The target is an amidohydrolase from Alphaproteobacteria, or possibly one domain of it: MQPARRLVRIAALALVIPLTACQGAPSSPHLITIAKPARAGEALIQGELAVVRGCVVVKGPRRNSTVLFDPGVTLLPSVEGLHDPHSGNDIPFGQRISGGGGFLRENAKGWPISDIERFYGVTIPAACPKDDIMRLRNMEVLEG

The starting design is a 67-residue minibinder: MFKNREELDEYLKKVFREYYENGKVKPSVEELKELLKEVEKAIKEDNDSEILQAMKDFLEELIKKKS

The target's site includes a helical stretch bearing Asp115, Arg118, Phe119 and Tyr120, strands bearing Ala43, Gly101 to Leu104 and Arg135, and loops bearing Arg39 to Gly41, Trp111 and Pro112. The binder meets it with its first helix (Lys13, Phe16, Arg17, Tyr20), a loop (Asp48) and its third helix (Glu50 to Glu60). All structures and effects on binding here come from computation, not experiment.

Each candidate changes the binder and is compared with the incumbent, the best design so far, which stays unless a replacement is named.

Q: What does E61L do to the starting design?

A: It is predicted to be deleterious. Binder Glu61, in the third helix, only grazes target Lys36, yet with leucine no reliable binding pose emerges. So marginal a contact hardly explains the result.

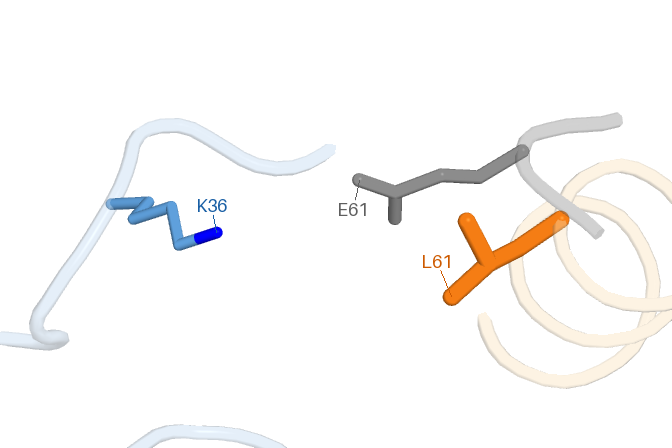
E61L near target Lys36, with the old side chain gray, the new one orange and target residues blue. In every panel, a dashed line is a polar contact in that particular model; the text counts only contacts that most of the models share.

Q: How does K56R fare?

A: The predicted effect is neutral. Binder Lys56, in the third helix, lies against target Arg39 despite their like charges, and arginine reproduces both the contact and the charge.

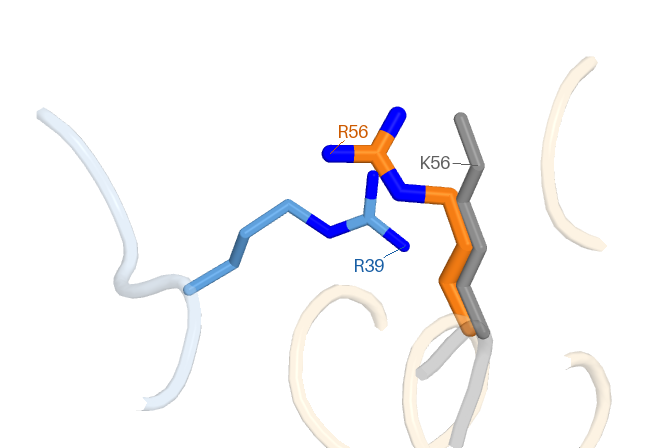
K56R beside target Arg39.

Q: What follows from E50K?

A: Predicted affinity is lower. Early in the third helix, binder Glu50 nestles against target Ala40, Gly102, Phe103, Leu104 and Arg135 and hydrogen-bonds to the backbone of Gly41 and Gly102. Lysine yields no dependable pose, plausibly because it cannot accept hydrogen bonds and brings positive charge toward Arg135.

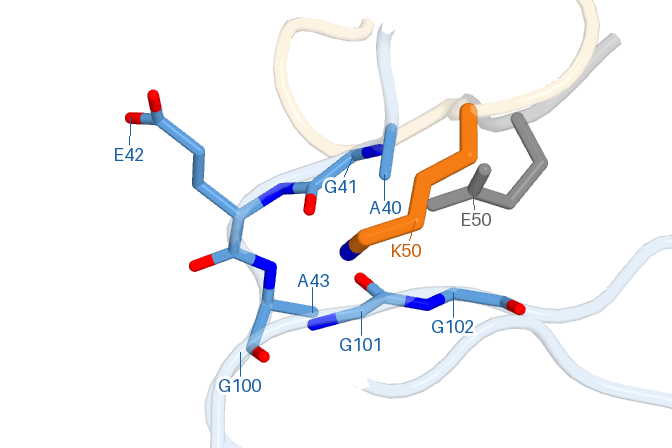
E50K laid onto the earlier design's pose, with target Ala40 to Ala43 and Gly100 to Gly102.

Q: How does Q53L compare?

A: The calculation favors it, and it becomes the incumbent. Binder Gln53, in the third helix, rests on target Arg39 and Ala40, whereas leucine rests on Ala40 alone. A nonpolar side chain may better suit alanine's methyl group.

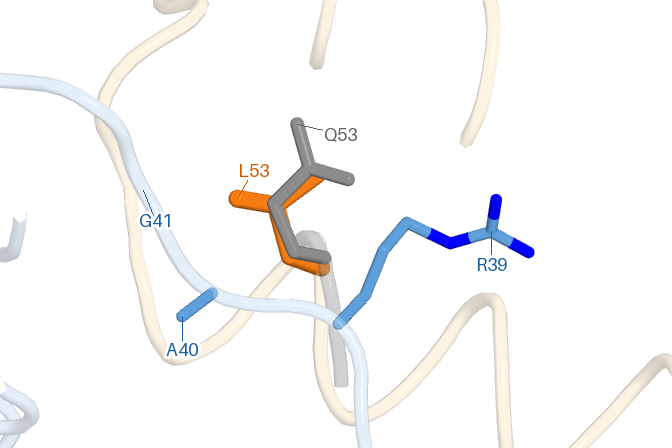
Q53L with target Arg39, Ala40 and Gly41.

Q: What is the effect of E61D?

A: Predicted affinity is essentially unchanged. In this incumbent, binder Glu61 forms a salt bridge with target Lys36, while the shorter aspartate makes no lasting contact. The bridge seems dispensable, though the earlier leucine result suggests that a polar or acidic residue is preferable here.

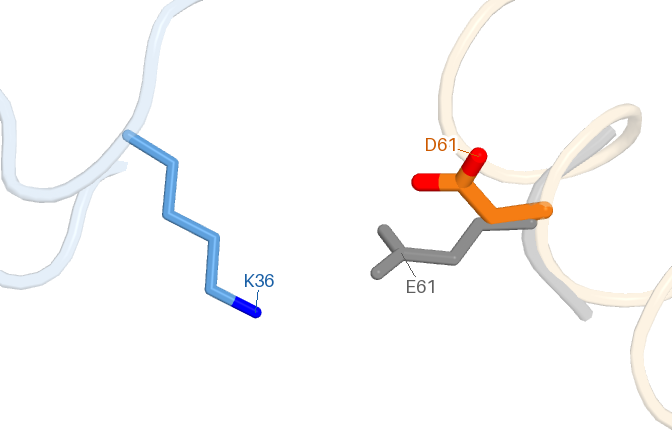
E61D near target Lys36.

Q: What happens with L53G+K56E?

A: The pair is disfavored by the calculation. Binder Glu56 turns a like-charge encounter with target Arg39 into a salt bridge, but Gly53 gives up the contact with target Ala40, and binder Asp48 leaves target Ala43. Lost packing and glycine's tendency to loosen helices may outweigh the bridge, although neither change is isolated.

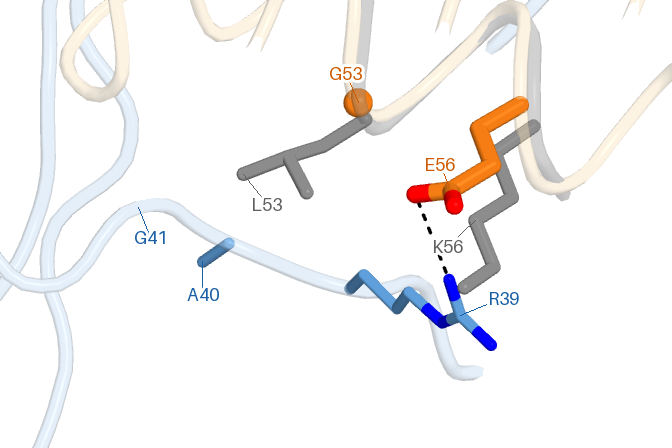
L53G+K56E with target Arg39, Ala40 and Gly41.

Q: And F58L?

A: The predicted effect is negative. Phenylalanine and leucine at this third-helix position both just brush target Phe119. Elsewhere, binder Leu53 gains contact with target Arg39, while binder Lys13 loses target Trp111 and binder Arg17 moves away from target Arg118. The ring may help position the binder's helices.

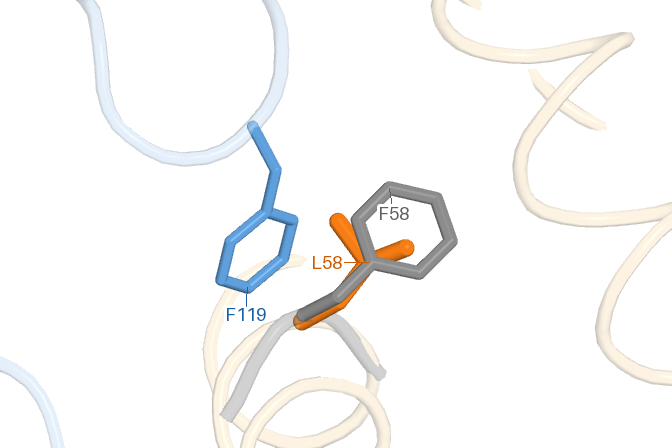
F58L beside target Phe119.

Q: What does E50K do now that the binder carries Leu53?

A: It is predicted to be strongly deleterious. Binder Glu50 still hydrogen-bonds to target Gly41 and Gly102 in the incumbent, and lysine again leaves the complex without a credible pose, consistent with a pocket suited to an acid.

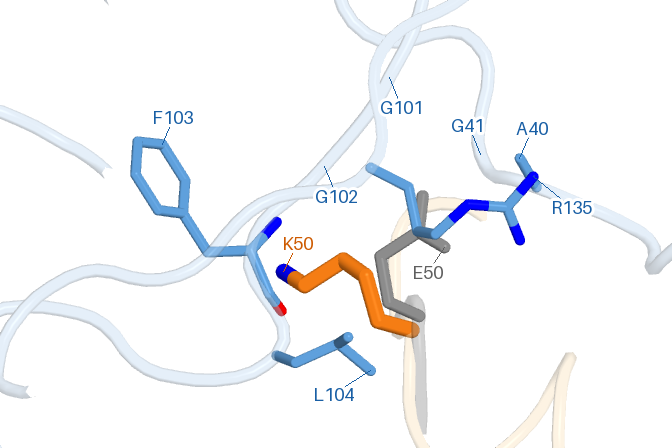
E50K laid onto the earlier design's pose, with target Ala40, Gly41, Gly101 to Leu104 and Arg135.

Q: How does Y20F+E50D turn out?

A: Predicted affinity falls. Binder Phe20, in the first helix, lies on target Arg118 as tyrosine does. Binder Asp50 keeps the hydrogen bond to target Gly41 but loses the one to Gly102, along with the Phe103 contact. Binder Leu12 and Lys13 gain contacts with target Trp111 and Pro112, respectively. Aspartate's shorter reach is a plausible cause, but the changes are not separated.

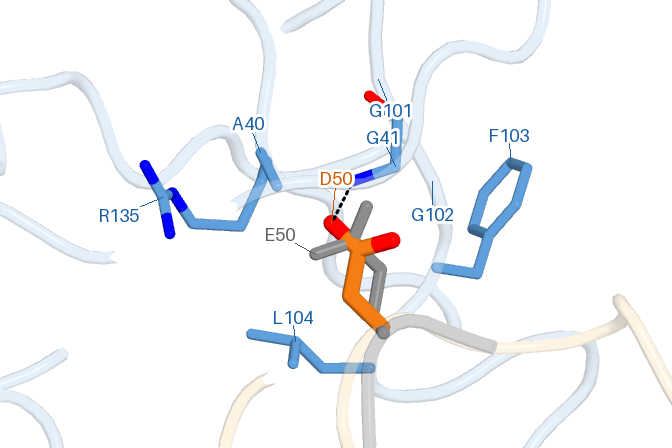
E50D with target Ala40, Gly41, Gly101 to Leu104 and Arg135.

Q: What about E50F?

A: The calculation strongly disfavors it, and no trustworthy pose is found. A bulky ring presumably fits poorly in the place of binder Glu50, and it cannot take over the hydrogen bonds to the target's backbone.

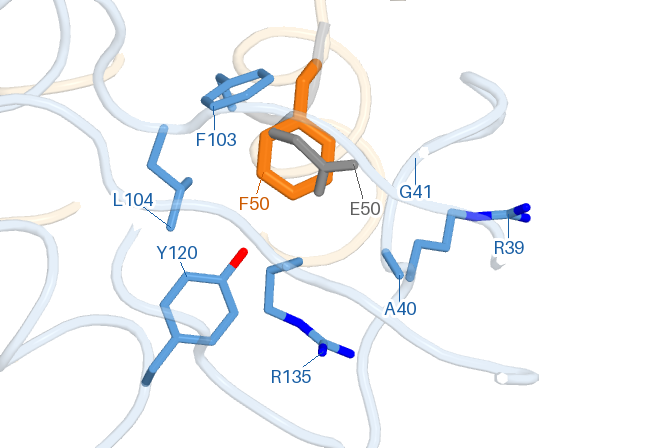
E50F with target Arg39 to Gly41, Phe103, Leu104, Tyr120 and Arg135.

Q: What comes of I51P+K64E?

A: The pair is predicted to be beneficial and is carried forward as the incumbent. Binder Pro51 keeps isoleucine's contacts with target Leu104 and Trp111 but drops Gly110; proline is often tolerated near a helix's start, as here. Binder position 64 has no persistent target contact before or after. Binder Glu50 trades its hydrogen bond to target Gly102 for a salt bridge with Arg135, and binder Ala54 gains target Trp111 as binder Lys13 loses it. This reseating may underlie the gain, which cannot be assigned to either change alone.

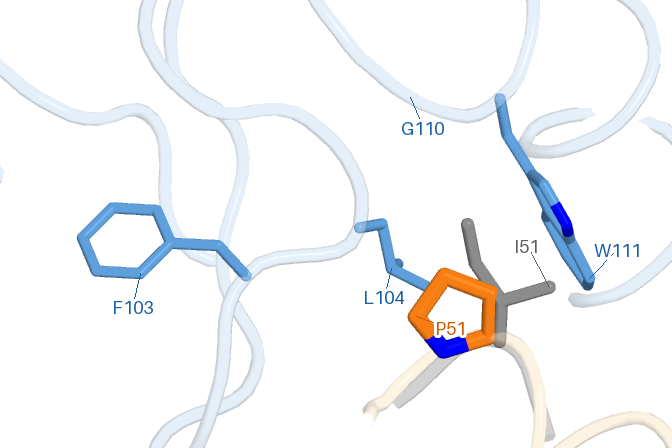
I51P with target Phe103, Leu104, Gly110 and Trp111.

Q: Where does Y20E leave the design?

A: Its predicted affinity is lower. Binder Glu20 keeps tyrosine's contact with target Arg118 and adds a salt bridge, and binder Phe58 settles on target Phe119, but binder Glu50 loses its bridge to target Arg135. An aromatic face against Arg118 may be worth more than a charge pair.

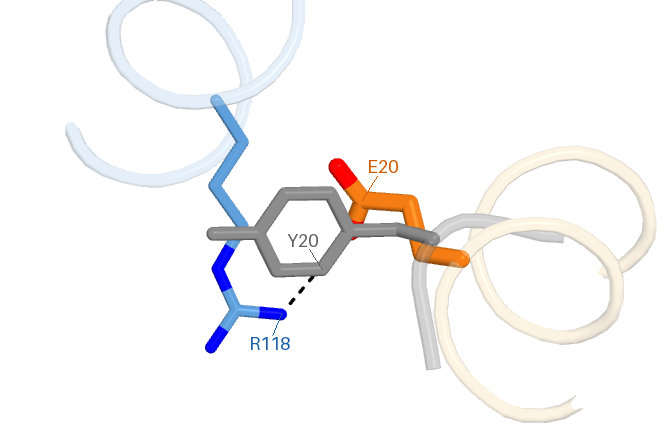
Y20E beside target Arg118.

Q: How does A54L+E60I fare?

A: The predicted effect is strongly negative. In the third helix, binder Ala54 sits against target Trp111 and Phe119, while leucine touches Phe119 and Tyr120. Binder Ile60 forfeits glutamate's salt bridge with target Arg39. The binder's Lys13 and Phe58 gain packing, but its Glu50 loses the bridge to target Arg135 and its Met55 leaves target Phe119. Crowding at 54, the lost charge at 60, or both could be responsible.

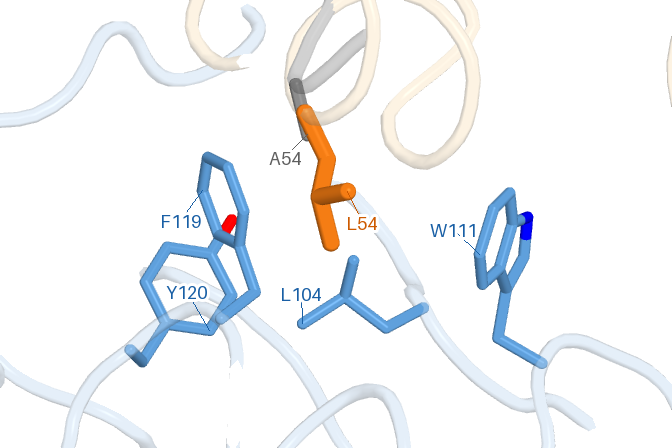
A54L with target Leu104, Trp111, Phe119 and Tyr120.

Q: What is the result of E50S?

A: Predicted affinity is much lower, with no convincing pose. Serine is polar, but probably too short to replace binder Glu50 at target Gly41, and it has no charge to pair with target Arg135.

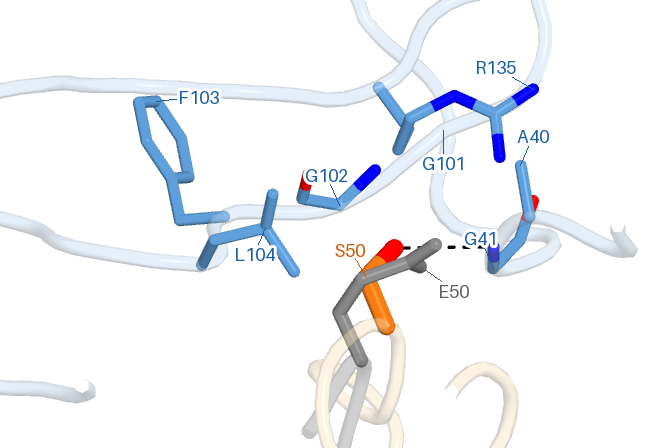
E50S with target Ala40, Gly41, Gly101 to Leu104 and Arg135.

Q: What does F16L+F58V do?

A: It is heavily disfavored by the calculation. Binder Phe16, in the first helix, presses on target Arg118 and Phe119, and binder Phe58 skims Phe119. With both rings gone, no reliable pose remains. Smaller side chains may underfill this patch or the binder's own core, though each change's share is unknown.

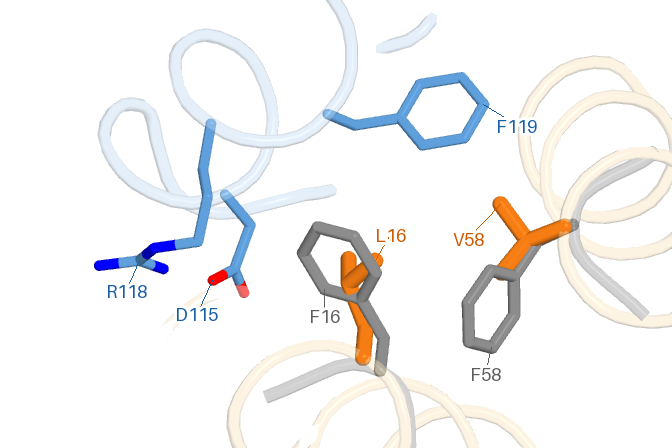
F16L+F58V with target Asp115, Arg118 and Phe119.

Q: And L53H?

A: It is predicted to be markedly deleterious. Binder Leu53 lightly touches target Arg39, Ala40 and Gly41, whereas histidine lies more firmly on Ala40 and Gly41, and binder Phe58 gains packing on target Phe119. These contacts do not explain the drop, though a preference for a nonpolar side chain would also fit the glutamine and glycine results.

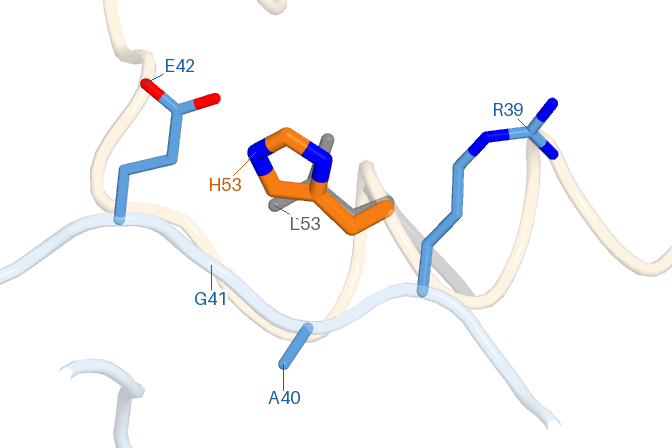
L53H with target Arg39 to Glu42.

Q: What happens with R17A+E50K?

A: The predicted effect is severely negative, and no pose is dependable. Binder Arg17, in the first helix, loses its salt bridge with target Asp115, and binder Glu50 is no longer there to pair with target Arg135. Since E50K is already disfavored alone, this says little about R17A.

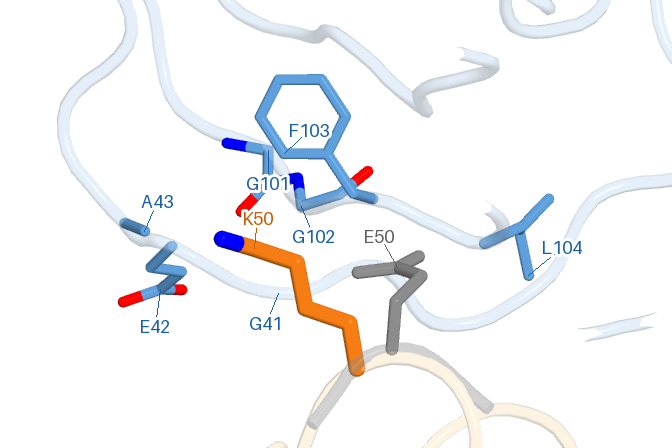
E50K laid onto the earlier design's pose, with target Gly41 to Ala43 and Gly101 to Leu104.

Q: How does E50Y compare?

A: Predicted affinity drops sharply, again without a credible pose. Tyrosine's hydroxyl can form hydrogen bonds, but its large, uncharged ring apparently cannot stand in for the binder's glutamate between target Gly41 and Arg135.

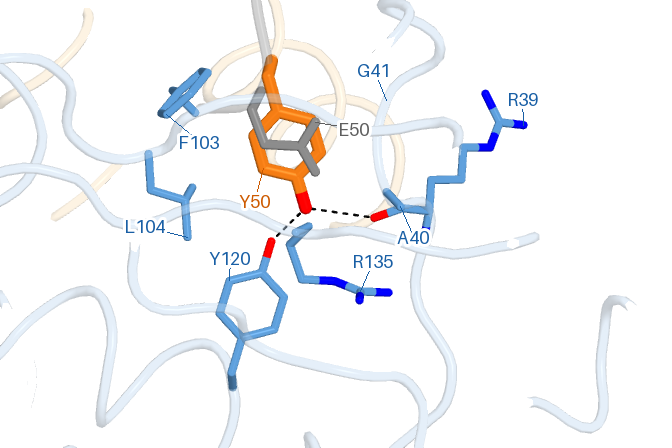
E50Y with target Arg39 to Gly41, Phe103, Leu104, Tyr120 and Arg135.

Q: What is the effect of K13L?

A: The calculation strongly favors it, making it the new incumbent. Binder Lys13, in the first helix, only grazes target Pro112 and Asp115, whereas leucine sits against Trp111 and Asp115. Covering the tryptophan with a nonpolar side chain is the likely benefit. Binder Phe58 gains packing on target Phe119 as binder Met55 loses it, while binder Lys56 and Asp57 give up their packing and backbone hydrogen bond, respectively, with target Arg39.

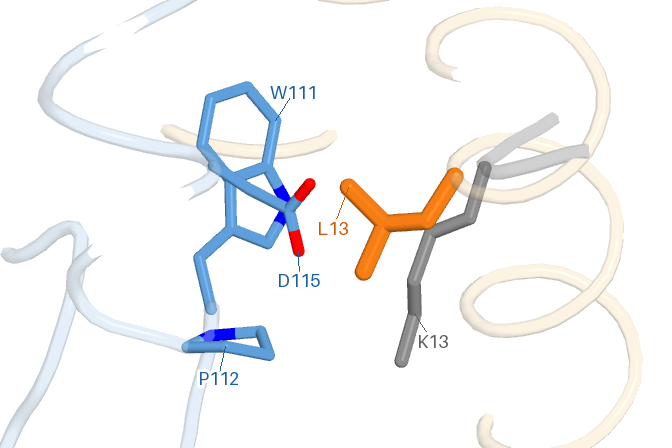
K13L with target Trp111, Pro112 and Asp115.

The best design overall carries K13L+I51P+Q53L+K64E, with a confidently modelled interface and much higher predicted affinity than the start: MFKNREELDEYLLKVFREYYENGKVKPSVEELKELLKEVEKAIKEDNDSEPLLAMKDFLEELIEKKS

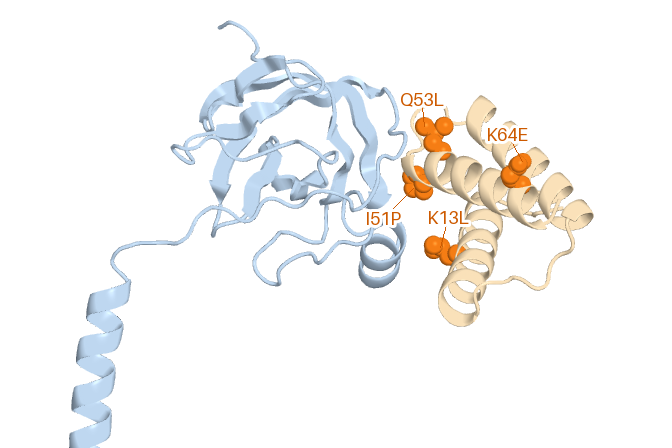
The final complex, with the target pale blue, the binder pale orange and side chains that differ from the start as orange spheres.

For this target, the predictions favor glutamate at binder position 50, hydrogen-bonded to the backbone of target Gly41 and paired with Arg135. Every candidate that replaces it, whether with a basic, aromatic or shorter residue, is disfavored.

They also favor nonpolar cover for target Trp111 and Phe119, supplied by the binder's Leu13, Phe16, Pro51, Ala54, Met55 and Phe58, with binder Tyr20 against target Arg118 and leucine at binder position 53. Support is most direct for Leu13, Tyr20, Leu53 and Phe58; the evidence at 16, 51 and 54 comes only from paired changes, and 55 is untested.

Binder Arg17 and Asp57 keep salt bridges with target Asp115 and Arg39, but candidates that add bridges at binder positions 20 or 56 have lower predicted affinity. The calculations argue against shrinking the binder's phenylalanines, placing histidine at 53 or leucine at 61, and giving up nonpolar packing for a charge pair.